Side-chain substitutions in a minibinder against a Burkholderia antirestriction protein

Target, an antirestriction protein from Burkholderia: MSQAEALQTDAPIQSSLVIEEHRLRFLPKHFGPSYLRGENLLYAWARRLSPEYSGGHWLFFELDNGGFYAAPANEGELYVCFNENSYEGHMGAEAFGIVVTLYVLCRLSHDDRTGRFTNAYHALRRFAVQHPEQREIFRAID

Starting minibinder, 63 residues: PSAFEKAFKKPYGLDPEEGLAEVRREAKALGKSEKETERAVAIFAKYIPEAEAEFLEKMRKNQ

Computed backbone of the complex, before any changes:
């Protein structure tokens, strides 16, 4: 990871866990009418990127710059590989969730006339720059 | 992705009925049962005003 990426932000972007009472609104809020497809893609990309992904509960996170991501709960470090860019490595569940969410947003933006998913992608990418595992995140999405 | 950074799309402008219809189409495309589809529609219908408002605010902030 380059030093330029590590020094990108003026103020840290804050991440907040979505509480149980607000979980049902998270996917409709961020994916709009495509939220069932968004959910399906999250699980499909998680399976595609890690043989160690075991399914289960996901945590949802709001970013104070308007972005968001989801990450598998109860996972430790995960082996991640993606043959299309020759990436192979290990990362924690939060970093893995950020990678999965970035791929989902990129995919959804292909069919999106509103700019919603492009804007969400860039908001999450800015958070990834400050993340402690940014090196692995950016290698995985390269 | 450079191709996707090109332009702001038109603002999110689906009226509520078109939004609900799209949820049904997506559920059908994913093979959801009728019961699952109606639950998904009900969840979206409950949050349409909030989701629209938050989307528009994100678009304004992310310019």

The site centered on the target loop G32, P33 and S34 and the helical residues flanking it. Binder Y12 in helix 1, L14 in the following loop, E22 and V23 in helix 2, and F44 in helix 3 surrounded target P33. Nearby, target Y35 and L36 offered more nonpolar surface, and target R25, K29, R37 and R116 formed a basic rim. All structures and binding outcomes here came from prediction, with nothing tested by experiment. Below, residues belong to the binder unless identified as the target's, and the baseline is the best design so far.

Round 1 combined V23->M, A40->M and A51->F, and the modelled interaction became much weaker. V23 had rested against target P33 and Y35, A40 against target L36, and A51 lightly against target P28 and K29. The variant could not be placed reliably. All three substitutions added bulk, so crowding was plausible, but none could be singled out.

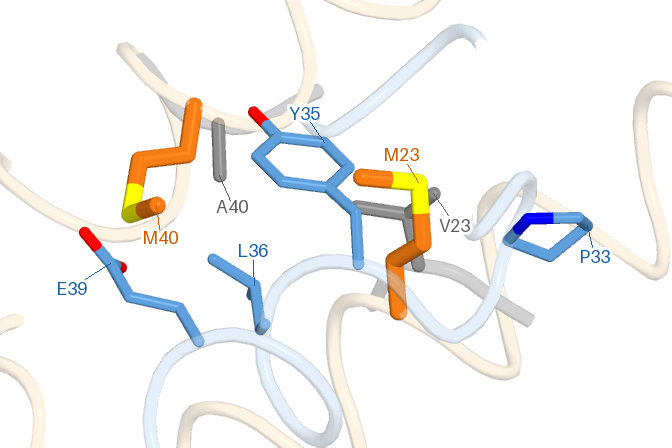
V23->M and A40->M near target P33, Y35, L36 and E39, with old side chains in gray, new ones in orange and target residues in blue. Only one of the repeated predictions is pictured each time, with dashes for its possible hydrogen bonds; the text goes by what most predictions agree on, which may be fewer bonds.

In round 2, E5->W and Y12->F made the design more likely to bind, by the model, and both entered the baseline. Neither residue at position 5 made lasting contact with the target. F12, lacking tyrosine's hydroxyl, stayed against target P33 and R116 and also reached target G32. Closer seating of the ring may have helped, although its effect was not separated from that of W5.

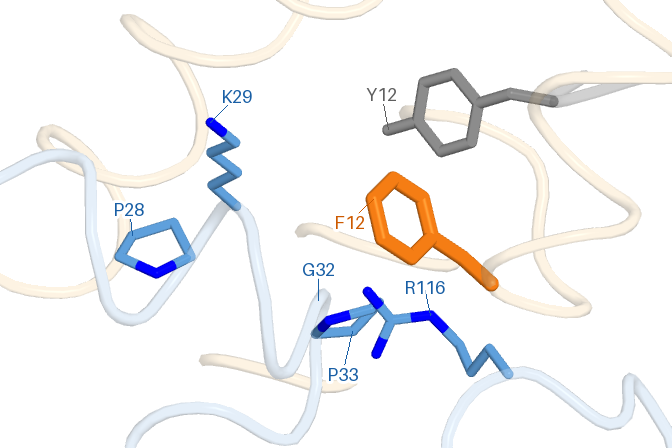
Y12->F beside target P28, K29, G32, P33 and R116, with the old binder superimposed on the new pose.

Round 3 paired E22->I with F44->I and greatly weakened the modelled interaction. I22 still met target P33, and I44 retained target P28, G32, P33 and Y35 as neighbors. However, Y47, which lay against target P28 and K29 in the baseline, shifted to target R25. A branched side chain at 44 may have been a poor replacement for a flat ring, though I22 could also have contributed.

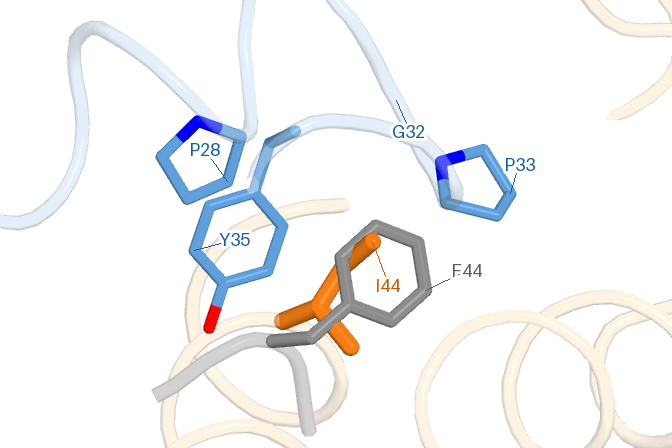
F44->I among target P28, G32, P33 and Y35.

With V23->M and Y47->V in round 4, predicted binding became far less likely. No dependable pose emerged. Methionine lengthened a side chain already touching target P33 and Y35, while valine removed the ring covering target P28 and K29, and either could have spoiled the fit.

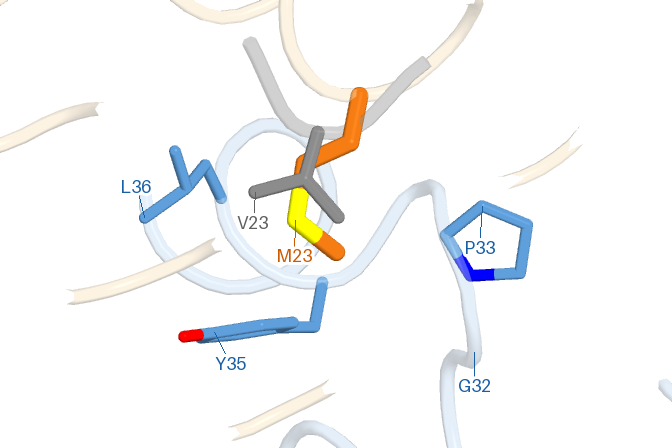
V23->M near target G32, P33, Y35 and L36.

Round 5 introduced E26->R and V41->I, giving a much weaker modelled interaction. E26 had lain against target R37, and V41 had only grazed target Y35. Repulsion between arginines or crowding by isoleucine was possible, but the pose was too uncertain to distinguish them.

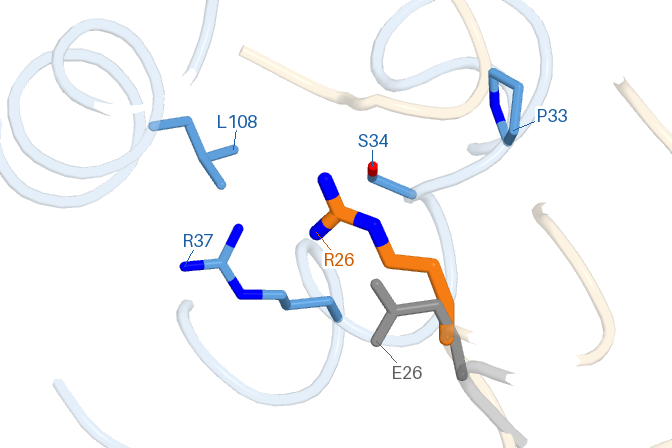
E26->R near target P33, S34, R37 and L108, with the variant superimposed on the earlier pose.

V23->G and Y47->N, in round 6, left the design far less likely to bind, by the model. The complex had no reliable arrangement. Both substitutions removed nonpolar surface, from beside target P33 and Y35 and from beside target P28 and K29, respectively. Glycine may also have loosened helix 2.

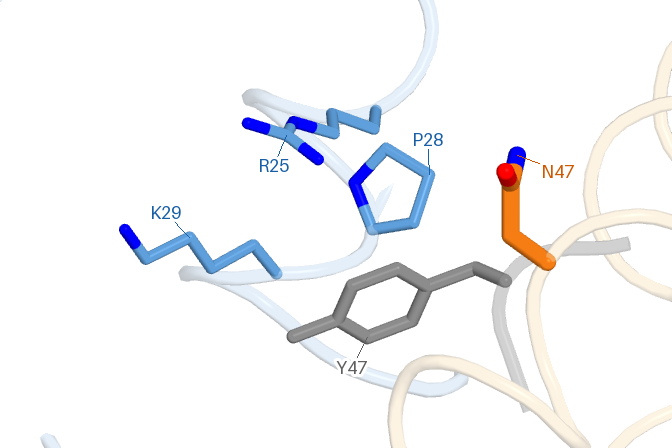
Y47->N near target R25, P28 and K29, with the variant superimposed on the earlier pose.

Round 7 brought together G19->M, E26->Y and Y47->D, and the modelled interaction weakened sharply. The substitutions added bulk near target P33 and R37 and replaced the ring on target P28 and K29 with a small acid. Without a trustworthy pose, the cause remained unresolved, although loss of Y47 was shared with rounds 4 and 6.

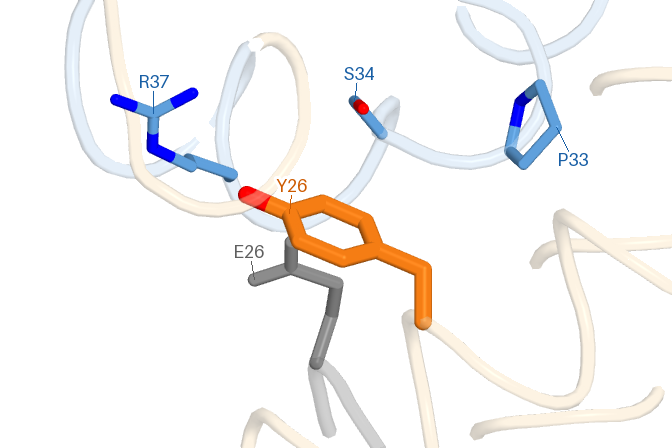
E26->Y near target P33, S34 and R37, with the variant superimposed on the earlier pose.

Round 8 tested P11->V alone, which made the modelled interaction much stronger and was carried forward. The backbone of P11 had hydrogen-bonded to target T114 and R116. V11 only brushed those residues, but neighboring F12 gained a backbone hydrogen bond to target R116. Because proline constrains the main chain, its replacement probably let this part of helix 1 settle more favorably, with little direct help from the valine side chain.

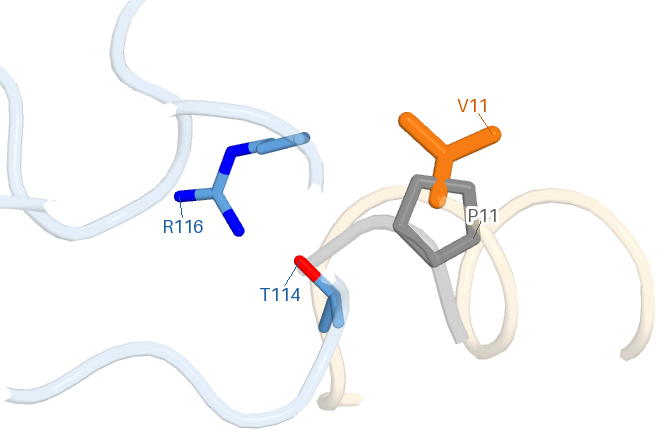
P11->V beside target T114 and R116.

In round 9, G19->V and E26->N lowered the predicted likelihood of binding. G19 had been marginally in reach of target P33, whereas V19 held no consistent contact, and position 26 moved from target R37 to target S34. L30 traded target N40 for target R37, K32 reached target L36, and Y47 reached target R25. These additions apparently did not offset the loss of the F12 hydrogen bond to target R116 and of V23 packing against target Y35.

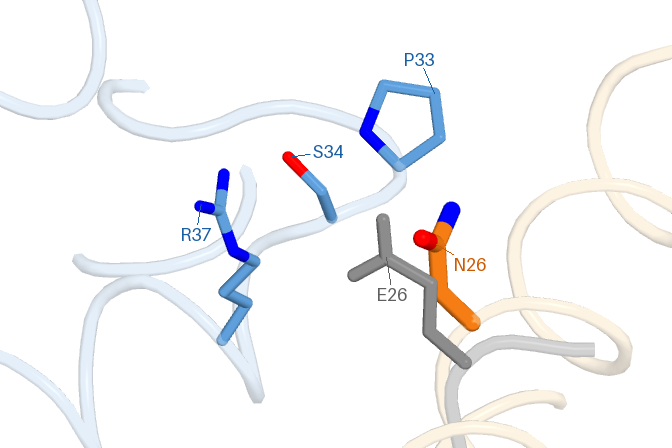
E26->N near target P33, S34 and R37.

The single substitution of round 10, E26->D, weakened the modelled interaction. Aspartate stayed against target R37 and formed a salt bridge with it, while E22 gained its own salt bridge to that residue and a hydrogen bond to target S34. Yet the F12 backbone bond to target R116 disappeared again. The shorter side chain may have drawn the binder toward one edge of the site at the expense of the other.

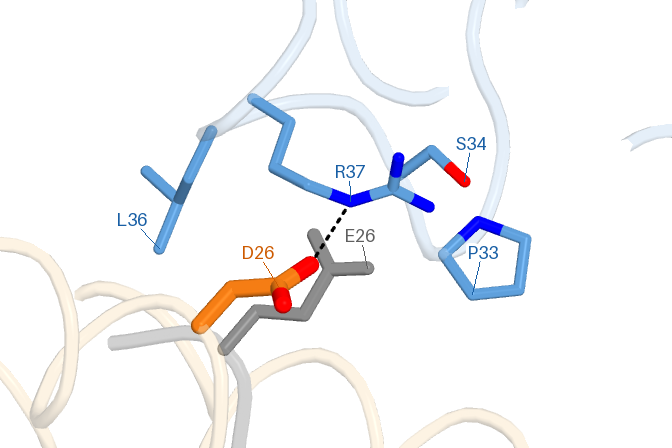
E26->D near target P33, S34, L36 and R37.

E26->M in round 11 left the modelled interaction essentially unchanged, and the baseline kept E26. Methionine lay against target R37 as glutamate had, and only the contact of L30 with target N40 was lost. Together with round 10, this suggested that reach mattered more than negative charge at position 26.

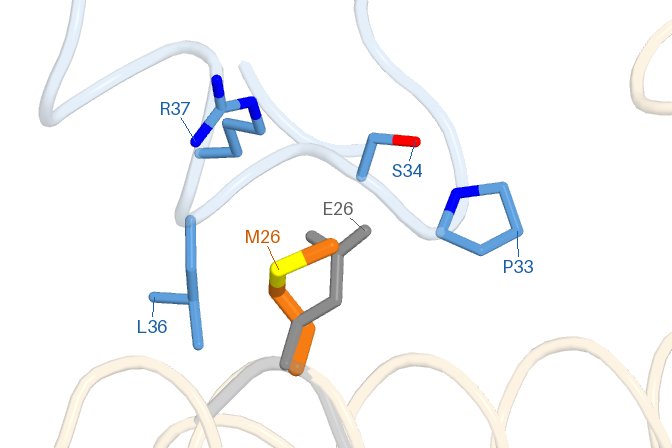
E26->M near target P33, S34, L36 and R37.

After Y47->R in round 12, the model rated binding much less likely. Tyrosine had covered target P28 and K29, but arginine scarcely reached the lysine, and F44 also lost its contact with target P28. This isolated the importance of position 47. An aromatic ring probably suited the proline and the lysine's hydrocarbon stem better than a flexible cation on an already basic surface.

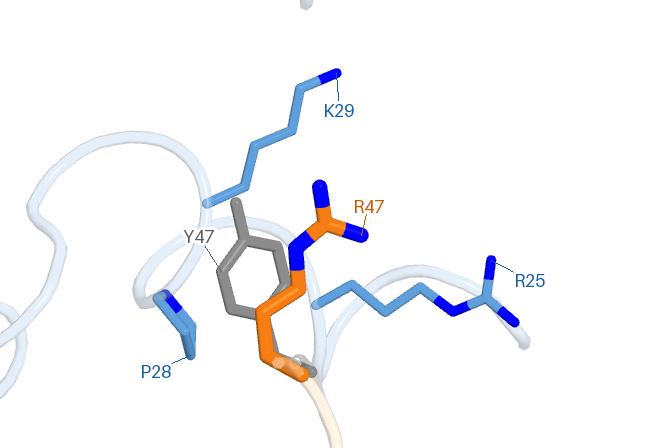
Y47->R beside target R25, P28 and K29.

Round 13 combined V23->L with F44->L, and the modelled interaction was far weaker. Position 23 kept target Y35 but exchanged target P33 for target L36. L44 no longer reached target Y35, and Y47 slipped from target P28 toward target R25. Both replacements were hydrophobic, so this region appeared to depend on shape as well as nonpolar character.

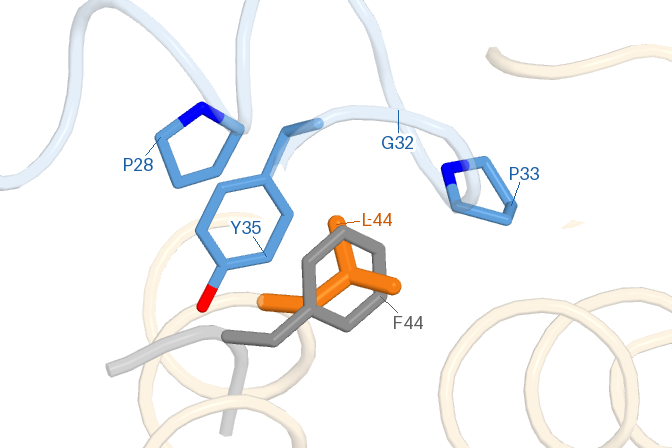
F44->L among target P28, G32, P33 and Y35.

G13->Y and F44->I followed in round 14 and greatly reduced the predicted chance of binding. G13, in the loop, had been in slight contact with target T114, and the variant had no well-defined placement. Removing the F44 ring from target P28, G32, P33 and Y35 echoed round 3, although the loop may also have needed glycine's flexibility.

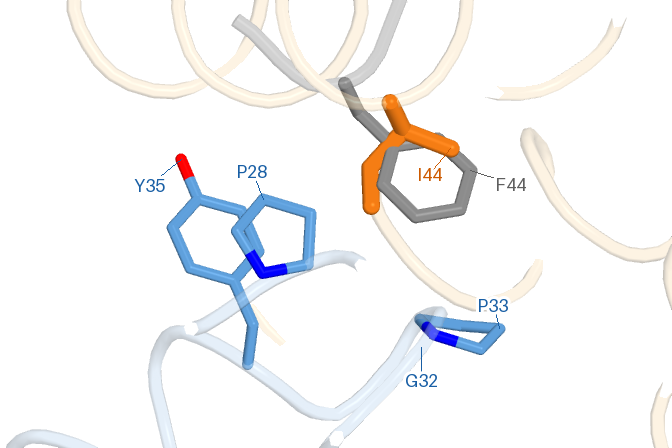
F44->I with target P28, G32, P33 and Y35.

Round 15 applied F12->Y, G19->S and E26->Q, which strengthened the modelled interaction and together joined the baseline. The restored tyrosine kept the contacts of F12, added packing against target K29 and hydrogen-bonded to that residue's backbone. S19 settled against target P33. Q26 left target R37 to pack and hydrogen-bond with target S34, while L30 lost target N40. Any of the three could have contributed. Since the opposite exchange at 12 accompanied a gain in round 2, neither ring was shown to be superior in itself.

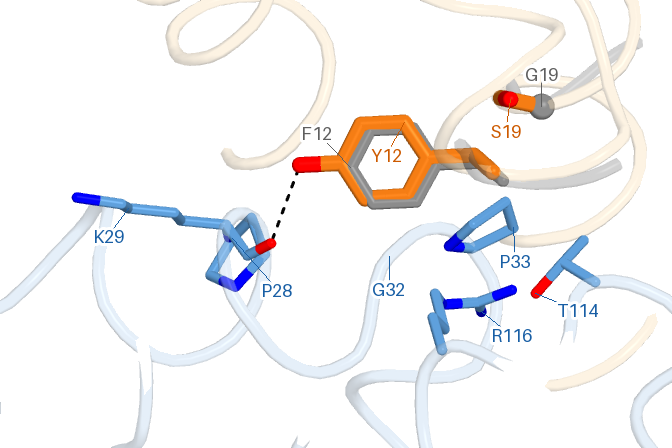
F12->Y and G19->S near target P28, K29, G32, P33, T114 and R116.

With V11->K and S19->G in round 16, the design was about as likely to bind as before, by the model, and the baseline stood. K11 only skimmed target T114 and R116, as valine had, and also grazed target K29. G19 returned to marginal contact with target P33. Unless the effects cancelled, neither valine at 11 nor serine at 19 was essential.

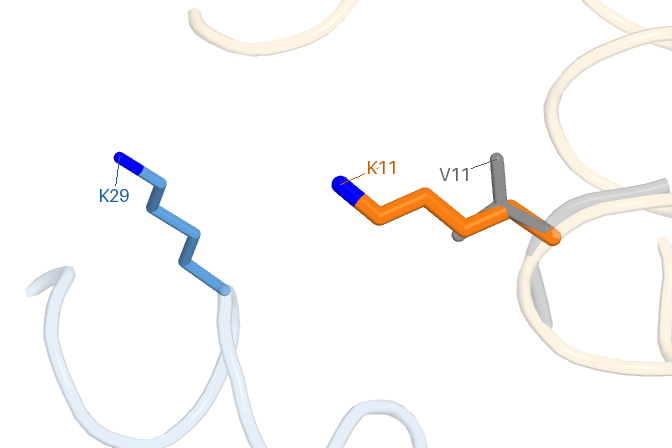
V11->K beside target K29.

Round 17 tested A27->F, and the modelled interaction became much weaker. Alanine had hardly met target L36, whereas phenylalanine pressed against target Y35 and L36, and K32 also reached the leucine. Meanwhile L14 and S19 lost target P33, and A40 lost target L36. The ring seemed to act as a wedge, gaining local contact while displacing established packing.

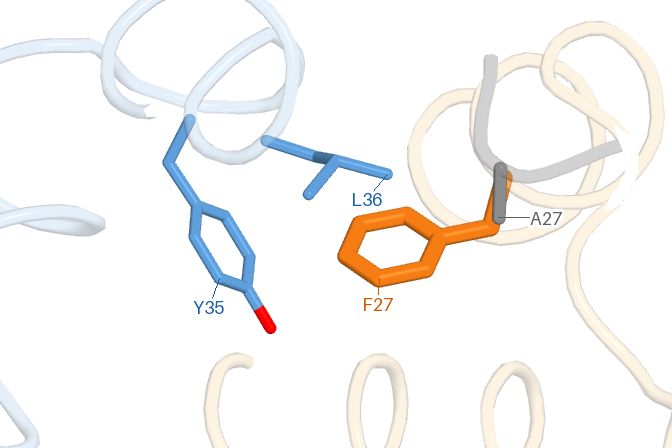
A27->F beside target Y35 and L36.

In round 18, Q26->M and F44->D made binding far less likely in the model. No credible pose was obtained. Methionine could not reproduce glutamine's hydrogen bond to target S34, but it had been tolerated in round 11. The likelier cause was therefore aspartate, which put a charge where the ring had covered target P28, G32, P33 and Y35.

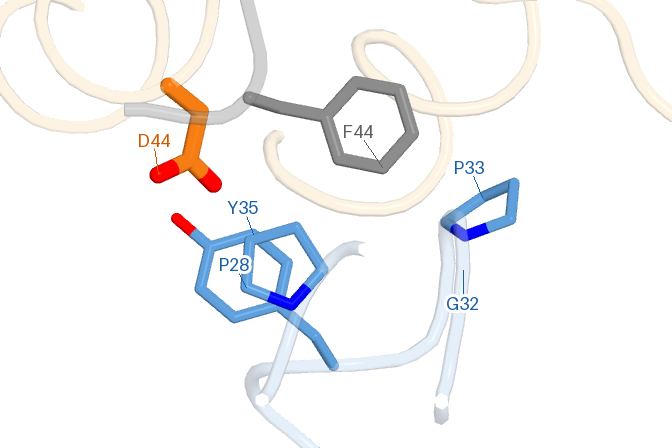
F44->D among target P28, G32, P33 and Y35, with the variant superimposed on the earlier pose.

The best design overall came from round 15. It carried E5->W, P11->V, G19->S and E26->Q, with position 12 back to tyrosine. Its interface was predicted with confidence, and its modelled interaction was much stronger than that of the starting design.

Final sequence: PSAFWKAFKKVYGLDPEESLAEVRRQAKALGKSEKETERAVAIFAKYIPEAEAEFLEKMRKNQ

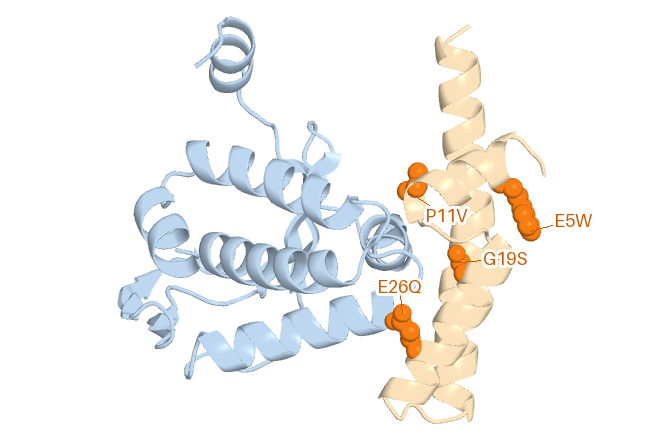
The final complex, with the target in pale blue, the binder in pale orange and side chains that differ from the start as orange spheres.

Overall, the predictions favored a close, largely nonpolar fit around target P28, G32, P33 and Y35. Aromatic residues appeared to carry it: F44 at the center, Y47 on target P28 and K29, and tyrosine or phenylalanine at 12 against target P33 and R116. L14, V23, L30 and I43 supplied surrounding packing, and A40 a backbone hydrogen bond to target Y35. The model preferred valine, or apparently lysine, to proline at 11, along with a backbone hydrogen bond from residue 12 to target R116. At 26 it favored the medium reach of glutamine, glutamate or methionine. It disfavored shortening that side chain even for new salt bridges, adding bulk at 27, and every variant that replaced V23, F44 or Y47, although of those three only Y47 was tested alone.